# Fitting a helical minibinder to a Halomonas NUDIX protein

The target was a NUDIX domain-containing protein from Halomonas. Its site ran from acidic loops, across strands bearing both charged and hydrophobic side chains, to a helix near the C-terminus.

Target sequence: MDTDNNTRQWAQLFVVSADHRLLLIHHPNASAPWRPAGGELCLEEGFGEAARRTLEASTGLAGPLGPLLHECEVPGEQLPGRWRERYFLVRHDPASQARREMPGRWWSLDELRKAPVGQLKPAWLPELLERVIASDGHTPSSAARL

The binder was a 78-residue design that met this surface with two helices.

Starting sequence: MSLKEFLRKFEKKLQRLMKRVKRRAGKLERAARSGRASPEELRRAARRFMNATDDLADYVEFILWQLFFFLLDQRRRQ

The two are predicted to dock like this:
């Protein structure tokens, strides 16, 4: 059974604004870390379906899903089995945001780099944002110039 | 690191994803040809096949991104 091996699967949304800020969500508990919007896959759901569903549910955005930026697999440290996460780029148009107040906070690269240890989860978010900024104009969904 | 060594990092998973696409395509084809599968079983098989193809496409795009950054890093080190 392809999905019957205790693997937890999460679609994470790397939502980046035109001015290169990353959207992070914070639980009401003030001690909880800031993290990308995300959600676990439902039964029989693909990662892309889950990412689009979670994007709308968490942010109200209905934009197109961008490329897979990062995938990681974490051994079952909290639960038996494997834990798989996929991070999808989502480009945000500020005009779309104006229709609805979004949960969370927009973080600049500088703010992410200054965050205290443990404030961000995962800790490598600044490195991924830096790569996205460096790749502007070379996305797979548009005509790329190298 | 050489380009060949860099690309080898992705080979194993790419092969697994291609095999999964082939397997699920076969299951969908057999279900459709048998005439015994319920509409629900056919929809499930089709969805599973499409999810496998989407996963493969996503991974190929991911590899292209990694290759782009690898080549930029090589160029900067010259």
């Amino acid at each position: 059974m392809d999905t019957d091996n205790n693997t937890r699967q999460w679609a994470q949304l790397f939502v980046v604004s035109a001015d290169h800020r990353l959207l992070l969500i914070h639980h009401p508990n003030a001690s909880a870390p800031w993290r990308p919007a995300g959600g676990e896959l439902c039964l029989e759901e693909g990662f892309g379906e889950a990412a689009r569903r979670t994007l709308e549910a968490s942010t109200g955005l209905a934009g197109p899903l961008g490329p897979l930026l990062h995938e990681c697999e974490v051994p079952g440290e909290q639960l038996p089995g494997r834990w798989r996460e996929r991070y999808f780029l989502v480009r945000h148009d500020p005009a779309s945001q104006a229709r609805r107040e979004m949960p969370g906070r927009w973080w600049s690269l500088d703010e992410l780099r200054k965050a205290p240890v443990g404030q961000l989860k995962p800790a490598w978010l600044p490195e991924l944002l830096e790569r996205v900024i460096a790749s502007d104009g070379h996305t797979p969904s548009s005509a790329a110039r190298l | 690191m050489s380009l060949k060594e860099f690309l080898r990092k992705f080979e194993k998973k790419l092969q697994r994803l291609m095999k999964r696409v082939k397997r699920r395509a076969g299951k969908l084809e057999r279900a459709a040809r048998s005439g015994r599968a319920s509409p629900e079983e056919l929809r499930r098989a089709a969805r599973r096949f499409m999810n496998a193809t989407d996963d493969l496409a996503d991974y190929v795009e991911f590899i292209l991104w990694q290759l782009f950054f690898f080549l930029l890093d090589q160029r900067r080190r010259q």

All structures and binding outcomes here came from computational prediction, and none was measured. Each mutant was built on the best design so far, called the template, and compared with it.

## Along the second helix

D58N removed the charge from binder Asp58, which rested against target Leu68. Predicted binding was essentially unchanged, and the template stayed. Asn58 made the same contact, suggesting that the charge mattered little there.

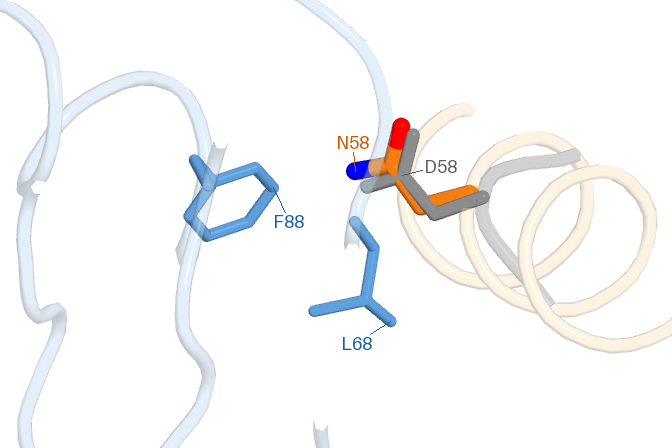
D58N near target Leu68 and Phe88, with the old side chain in gray, the new one in orange and target residues in blue. Each close-up shows one of several predicted models, with close polar atoms joined by dashes; the text follows the consensus of the predictions, so the two can differ.

F68Y added a hydroxyl to binder Phe68, whose ring lay against target His138. The mutant ranked about level and was set aside. Tyr68 still met His138, and the hydroxyl apparently offered nothing useful.

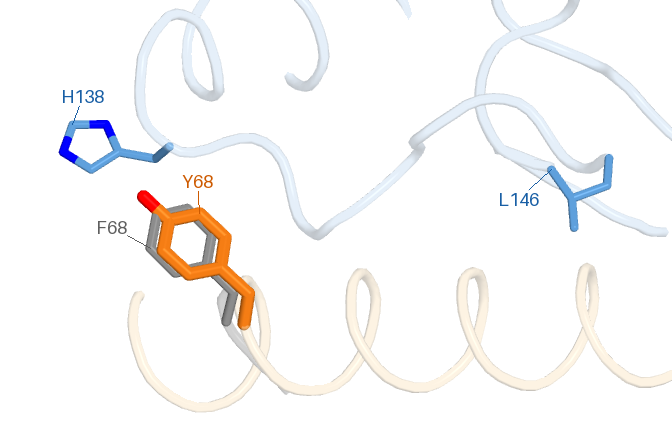
F68Y beside target His138 and Leu146.

R44M replaced binder Arg44, which both packed against target Glu44 and formed a salt bridge with it. This mutant ranked better and became the template. Met44 kept the packing without the charge. An exposed salt bridge is often worth little, and removing one arginine may have eased repulsion from the binder's nearby Arg47 and Arg48.

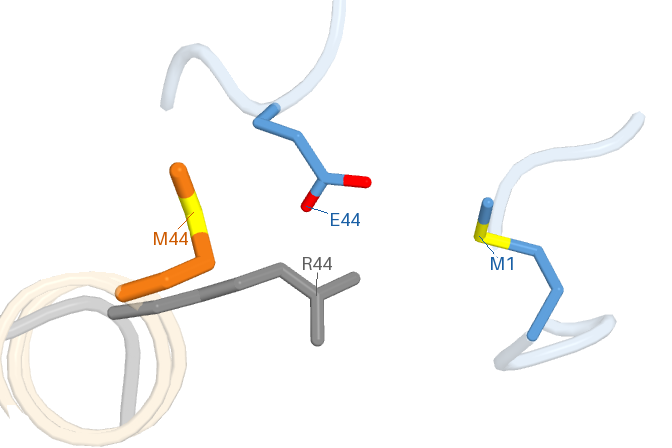
R44M with target Met1 and Glu44.

## The acidic N-terminus and the leucine patch

On the first helix, R23E reversed the charge of binder Arg23, a salt-bridge partner of target Asp2. The mutation was predicted to be tolerated but was not kept. Glu23 found no lasting partner on the target, so the original pair seemed dispensable.

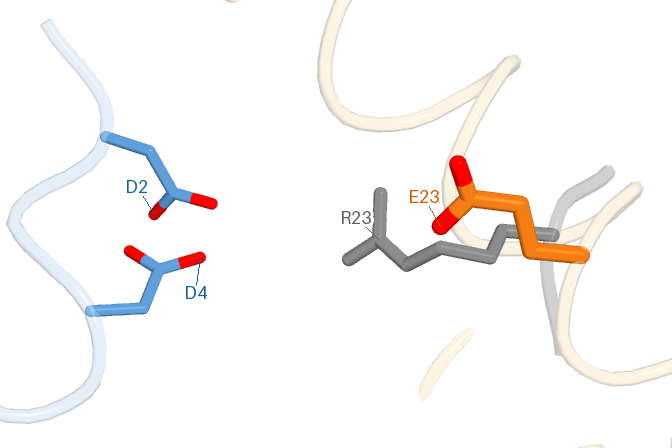
R23E near target Asp2 and Asp4.

D58L+F62V altered the middle of the second helix, where binder Asp58 touched target Leu68 and binder Phe62 covered target Leu68, Leu69 and His70. The mutant ranked far worse and was discarded. It could not be placed reliably on the target, leaving no new contacts to interpret. Valine is short and a poor helix former, while leucine removed a polar group, and either change could have been responsible.

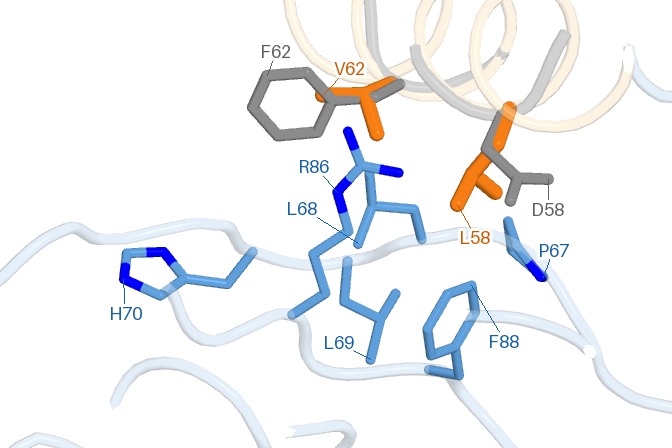
D58L+F62V overlaid on the template's pose, with target Pro67, Leu68, Leu69, His70, Arg86 and Phe88.

F62L exchanged that same binder ring over target Leu68, Leu69 and His70 for leucine. Predicted binding was greatly improved, and the mutation was carried forward. Leu62 stayed on both target leucines, while binder Trp65 left target Pro67 and gained target Arg131 and Val132. The smaller side chain probably preserved the hydrophobic contact while letting the tryptophan settle against the target helix.

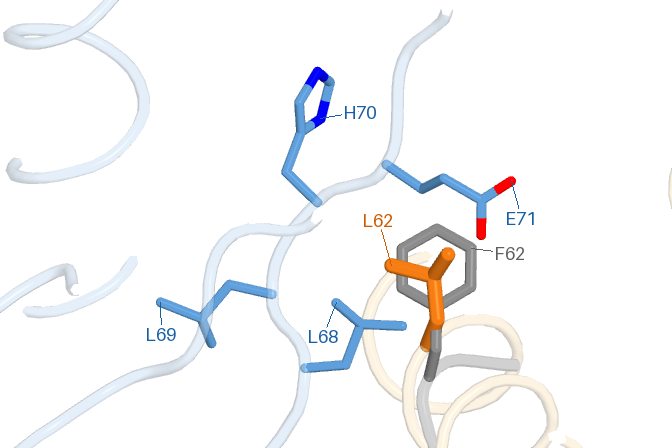
F62L against target Leu68, Leu69, His70 and Glu71.

## The charged strands and neighbouring loops

K13Q neutralised binder Lys13, which formed a salt bridge with target Glu71 but also sat near target Arg84 and Arg86. The result was a better predicted binder and the new template. Gln13 hydrogen-bonded to both Glu71 and Arg84, and binder Asp55 traded its salt bridge with target Arg86 for a backbone hydrogen bond. A neutral amide likely suited this mixed patch because it could engage either charge without repelling the other.

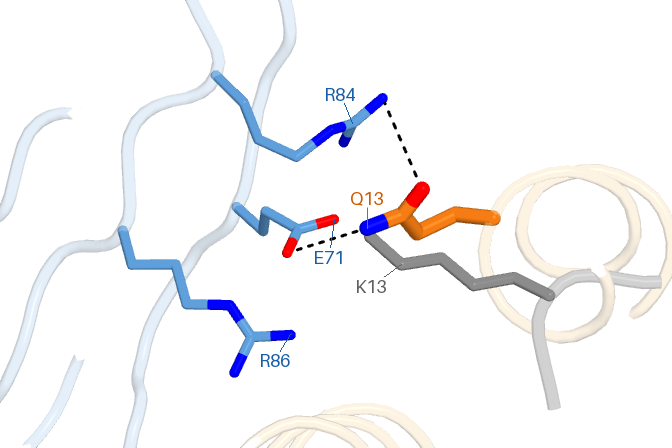
K13Q among target Glu71, Arg84 and Arg86.

R20K+R48K changed two binder arginines: Arg20 paired with target Asp4, and Arg48 with target Asp2 and Glu44. The ranking hardly moved, so both arginines stayed. Lys20 merely packed against Asp4, and Lys48 kept only the Glu44 pairing. Binder Arg24 picked up a salt bridge to Asp4, suggesting that neighbouring basic residues could cover for one another.

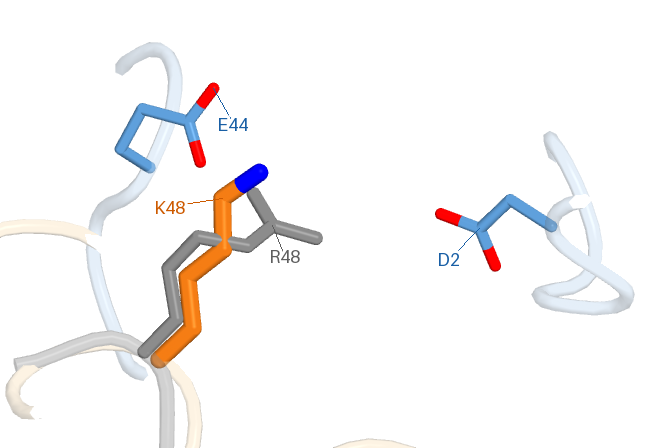
R48K, from the double mutant, with target Asp2 and Glu44.

Q13E put an acid in place of the binder amide that linked target Glu71 and Arg84. Predicted binding was reduced, and glutamine was retained. Glu13 formed a salt bridge with Arg84 but brought its negative charge close to Glu71. This mirrored the lysine, with either charge apparently gaining one partner at the price of repelling another.

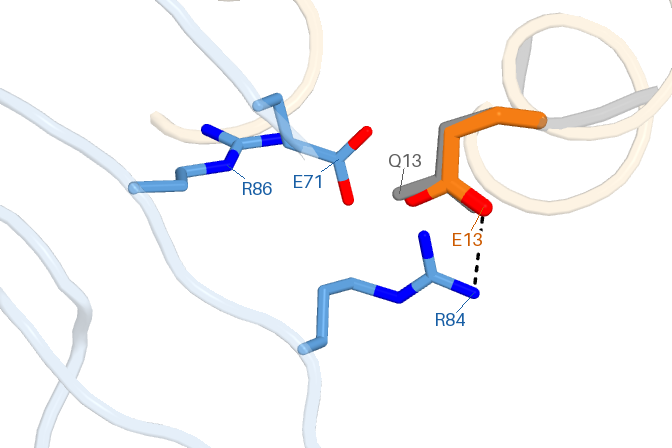
Q13E among target Glu71, Arg84 and Arg86.

R20F+Y59H replaced binder Arg20, paired with target Asp4, and binder Tyr59, which leaned on target Glu71. The mutant was a far poorer predicted binder and was dropped. The binder shifted on the target, with Phe20 only grazing target Asp2. His59 hydrogen-bonded to Glu71, but binder Gln13 lost its hold on that residue. The rearrangement may explain the loss, though it could not be assigned to either mutation alone.

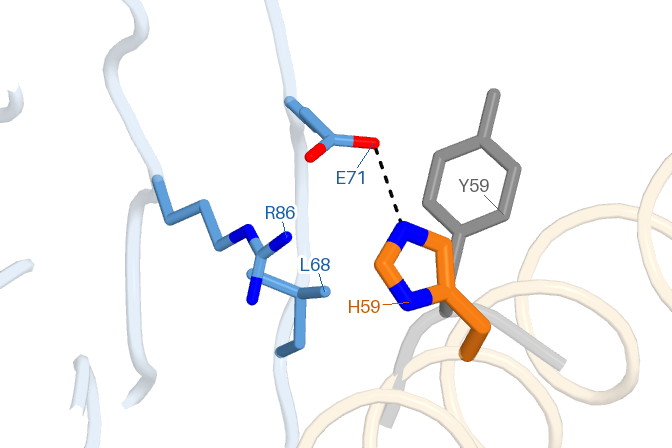
Y59H, from the double mutant, with target Leu68, Glu71 and Arg86.

## The leucine patch and the C-terminal helix

L62F restored the ring at binder Leu62, which by then touched target Leu68, Leu69 and His70. It ranked worse, and leucine stayed. Phe62 reached the same residues, but binder Trp65 lost target Leu128 and Arg131 while gaining Ser135, and binder Phe69 lost target Ala134. This supported the idea that bulk at position 62 governed how the nearby aromatics sat on the target helix.

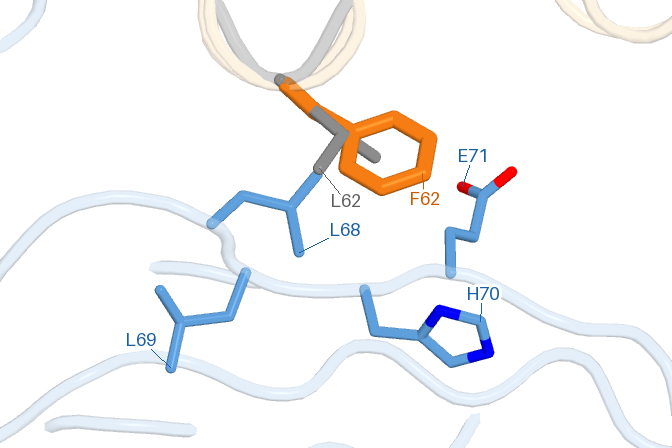
L62F against target Leu68, Leu69, His70 and Glu71.

K27E+F69W reversed the charge of binder Lys27, paired with target Asp2, and enlarged binder Phe69, which lay on target Arg131, Ala134 and Ser135. Predicted binding was about the same, and neither mutation was adopted. Glu27 made no persistent target contact, and Trp69 covered the same residues as before. Unless the two effects cancelled, neither the salt bridge nor the larger ring counted for much.

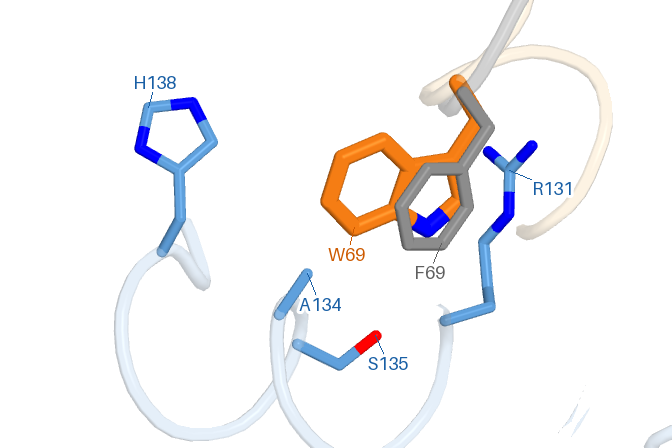
F69W, from the double mutant, with target Arg131, Ala134, Ser135 and His138.

## Along the first helix

R20K, this time alone, changed the binder arginine paired with target Asp4. It ranked alongside the template, which was kept. Lys20 preserved the salt bridge, so either basic side chain appeared adequate.

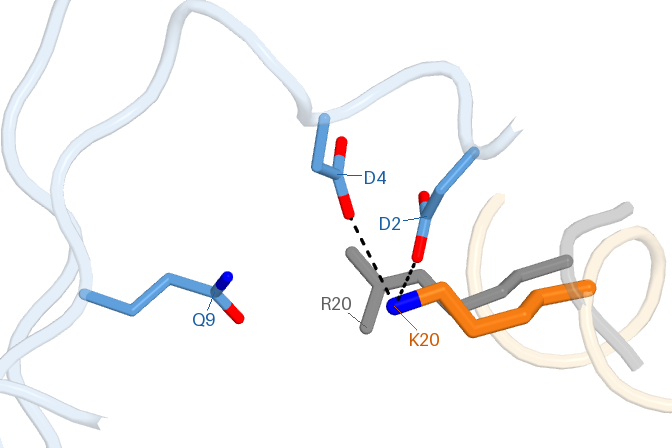
R20K near target Asp2, Asp4 and Gln9.

R23K made the same exchange at binder Arg23, opposite target Asp2. The mutation was predicted to be neutral and was left behind. Lys23 maintained the salt bridge, but since glutamate had also been tolerated, this position probably contributed little.

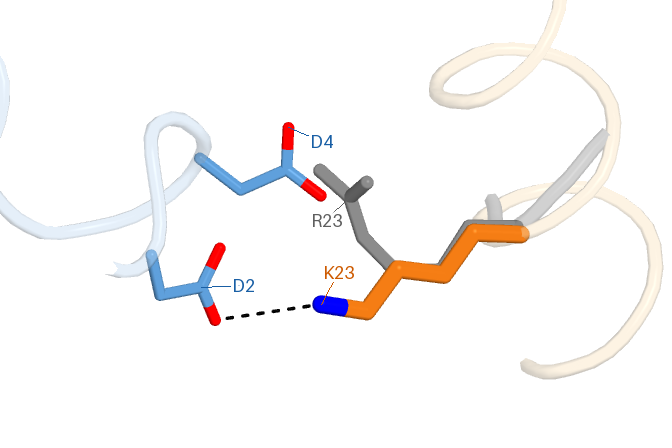
R23K near target Asp2 and Asp4.

L17I moved the side-chain branch of binder Leu17, which only brushed target Arg86. It was predicted to be severely damaging, and leucine was retained. Ile17 made equally scant contact with Arg86, so its own contacts did not explain the result. Among other shifts, binder Gln13 again lost target Glu71. Branching close to the backbone may have disturbed the first helix or its packing against the second.

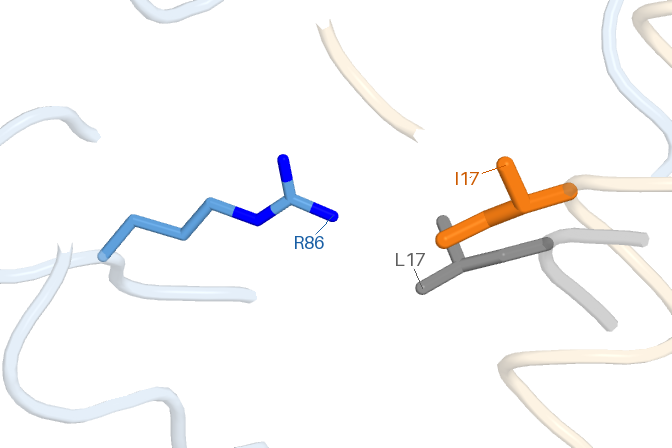
L17I beside target Arg86.

## The edges of the second helix

D54E+L72R lengthened binder Asp54, which had no stable target contact, and placed a charge at binder Leu72, which skimmed target His138. The pair was predicted to be advantageous and was adopted. Glu54 formed a salt bridge with target Arg52, Arg72 lay only lightly against target Ala134, and binder Phe68 lost His138. Glutamate's extra reach was a plausible reason for the gain, but neither mutation was tested separately.

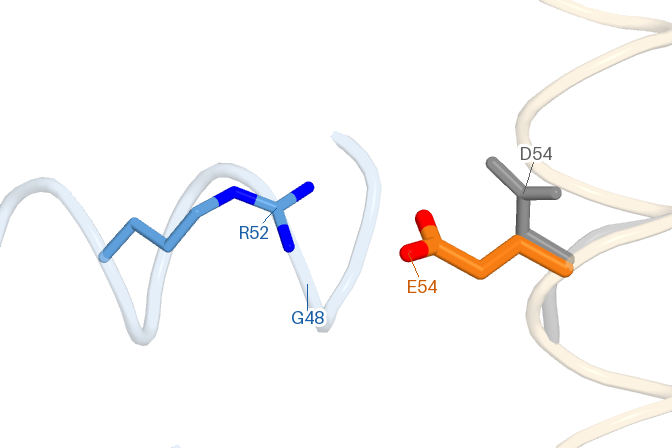
D54E, from the double mutant, with target Gly48 and Arg52.

## The whole interface

The best design carried K13Q+R44M+D54E+F62L+L72R. It ranked far better than the starting design, and its interface was predicted with confidence.

Final sequence: MSLKEFLRKFEKQLQRLMKRVKRRAGKLERAARSGRASPEELRMAARRFMNATEDLADYVELILWQLFFFLRDQRRRQ

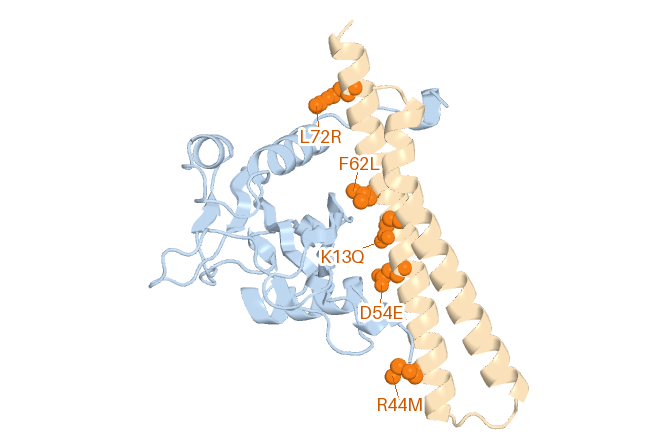
The final complex, with the target in pale blue, the binder in pale orange and side chains that differ from the start as orange spheres.

The predictions favored a hydrophobic stripe on the binder's second helix. Leucine at 62 sat on target Leu68, Leu69 and His70, with binder Trp65 and Phe69 against the helix around target Arg131. At the charged strands, they favored a neutral amide at binder position 13, between target Glu71 and Arg84. Nearby, binder Tyr59 lay on target Glu71 and binder Asp55 paired with target Arg86.

Around the edges, methionine was preferred to arginine at binder position 44, and binder Glu54, reaching target Arg52, was favored together with Arg72. Basic binder residues faced the target's Asp2, Asp4 and Glu44, although individual salt bridges there were often expendable.

The changes to avoid in the binder, by these predictions, were a charge of either sign at 13, phenylalanine at 62, isoleucine in place of Leu17, and the combinations D58L+F62V and R20F+Y59H.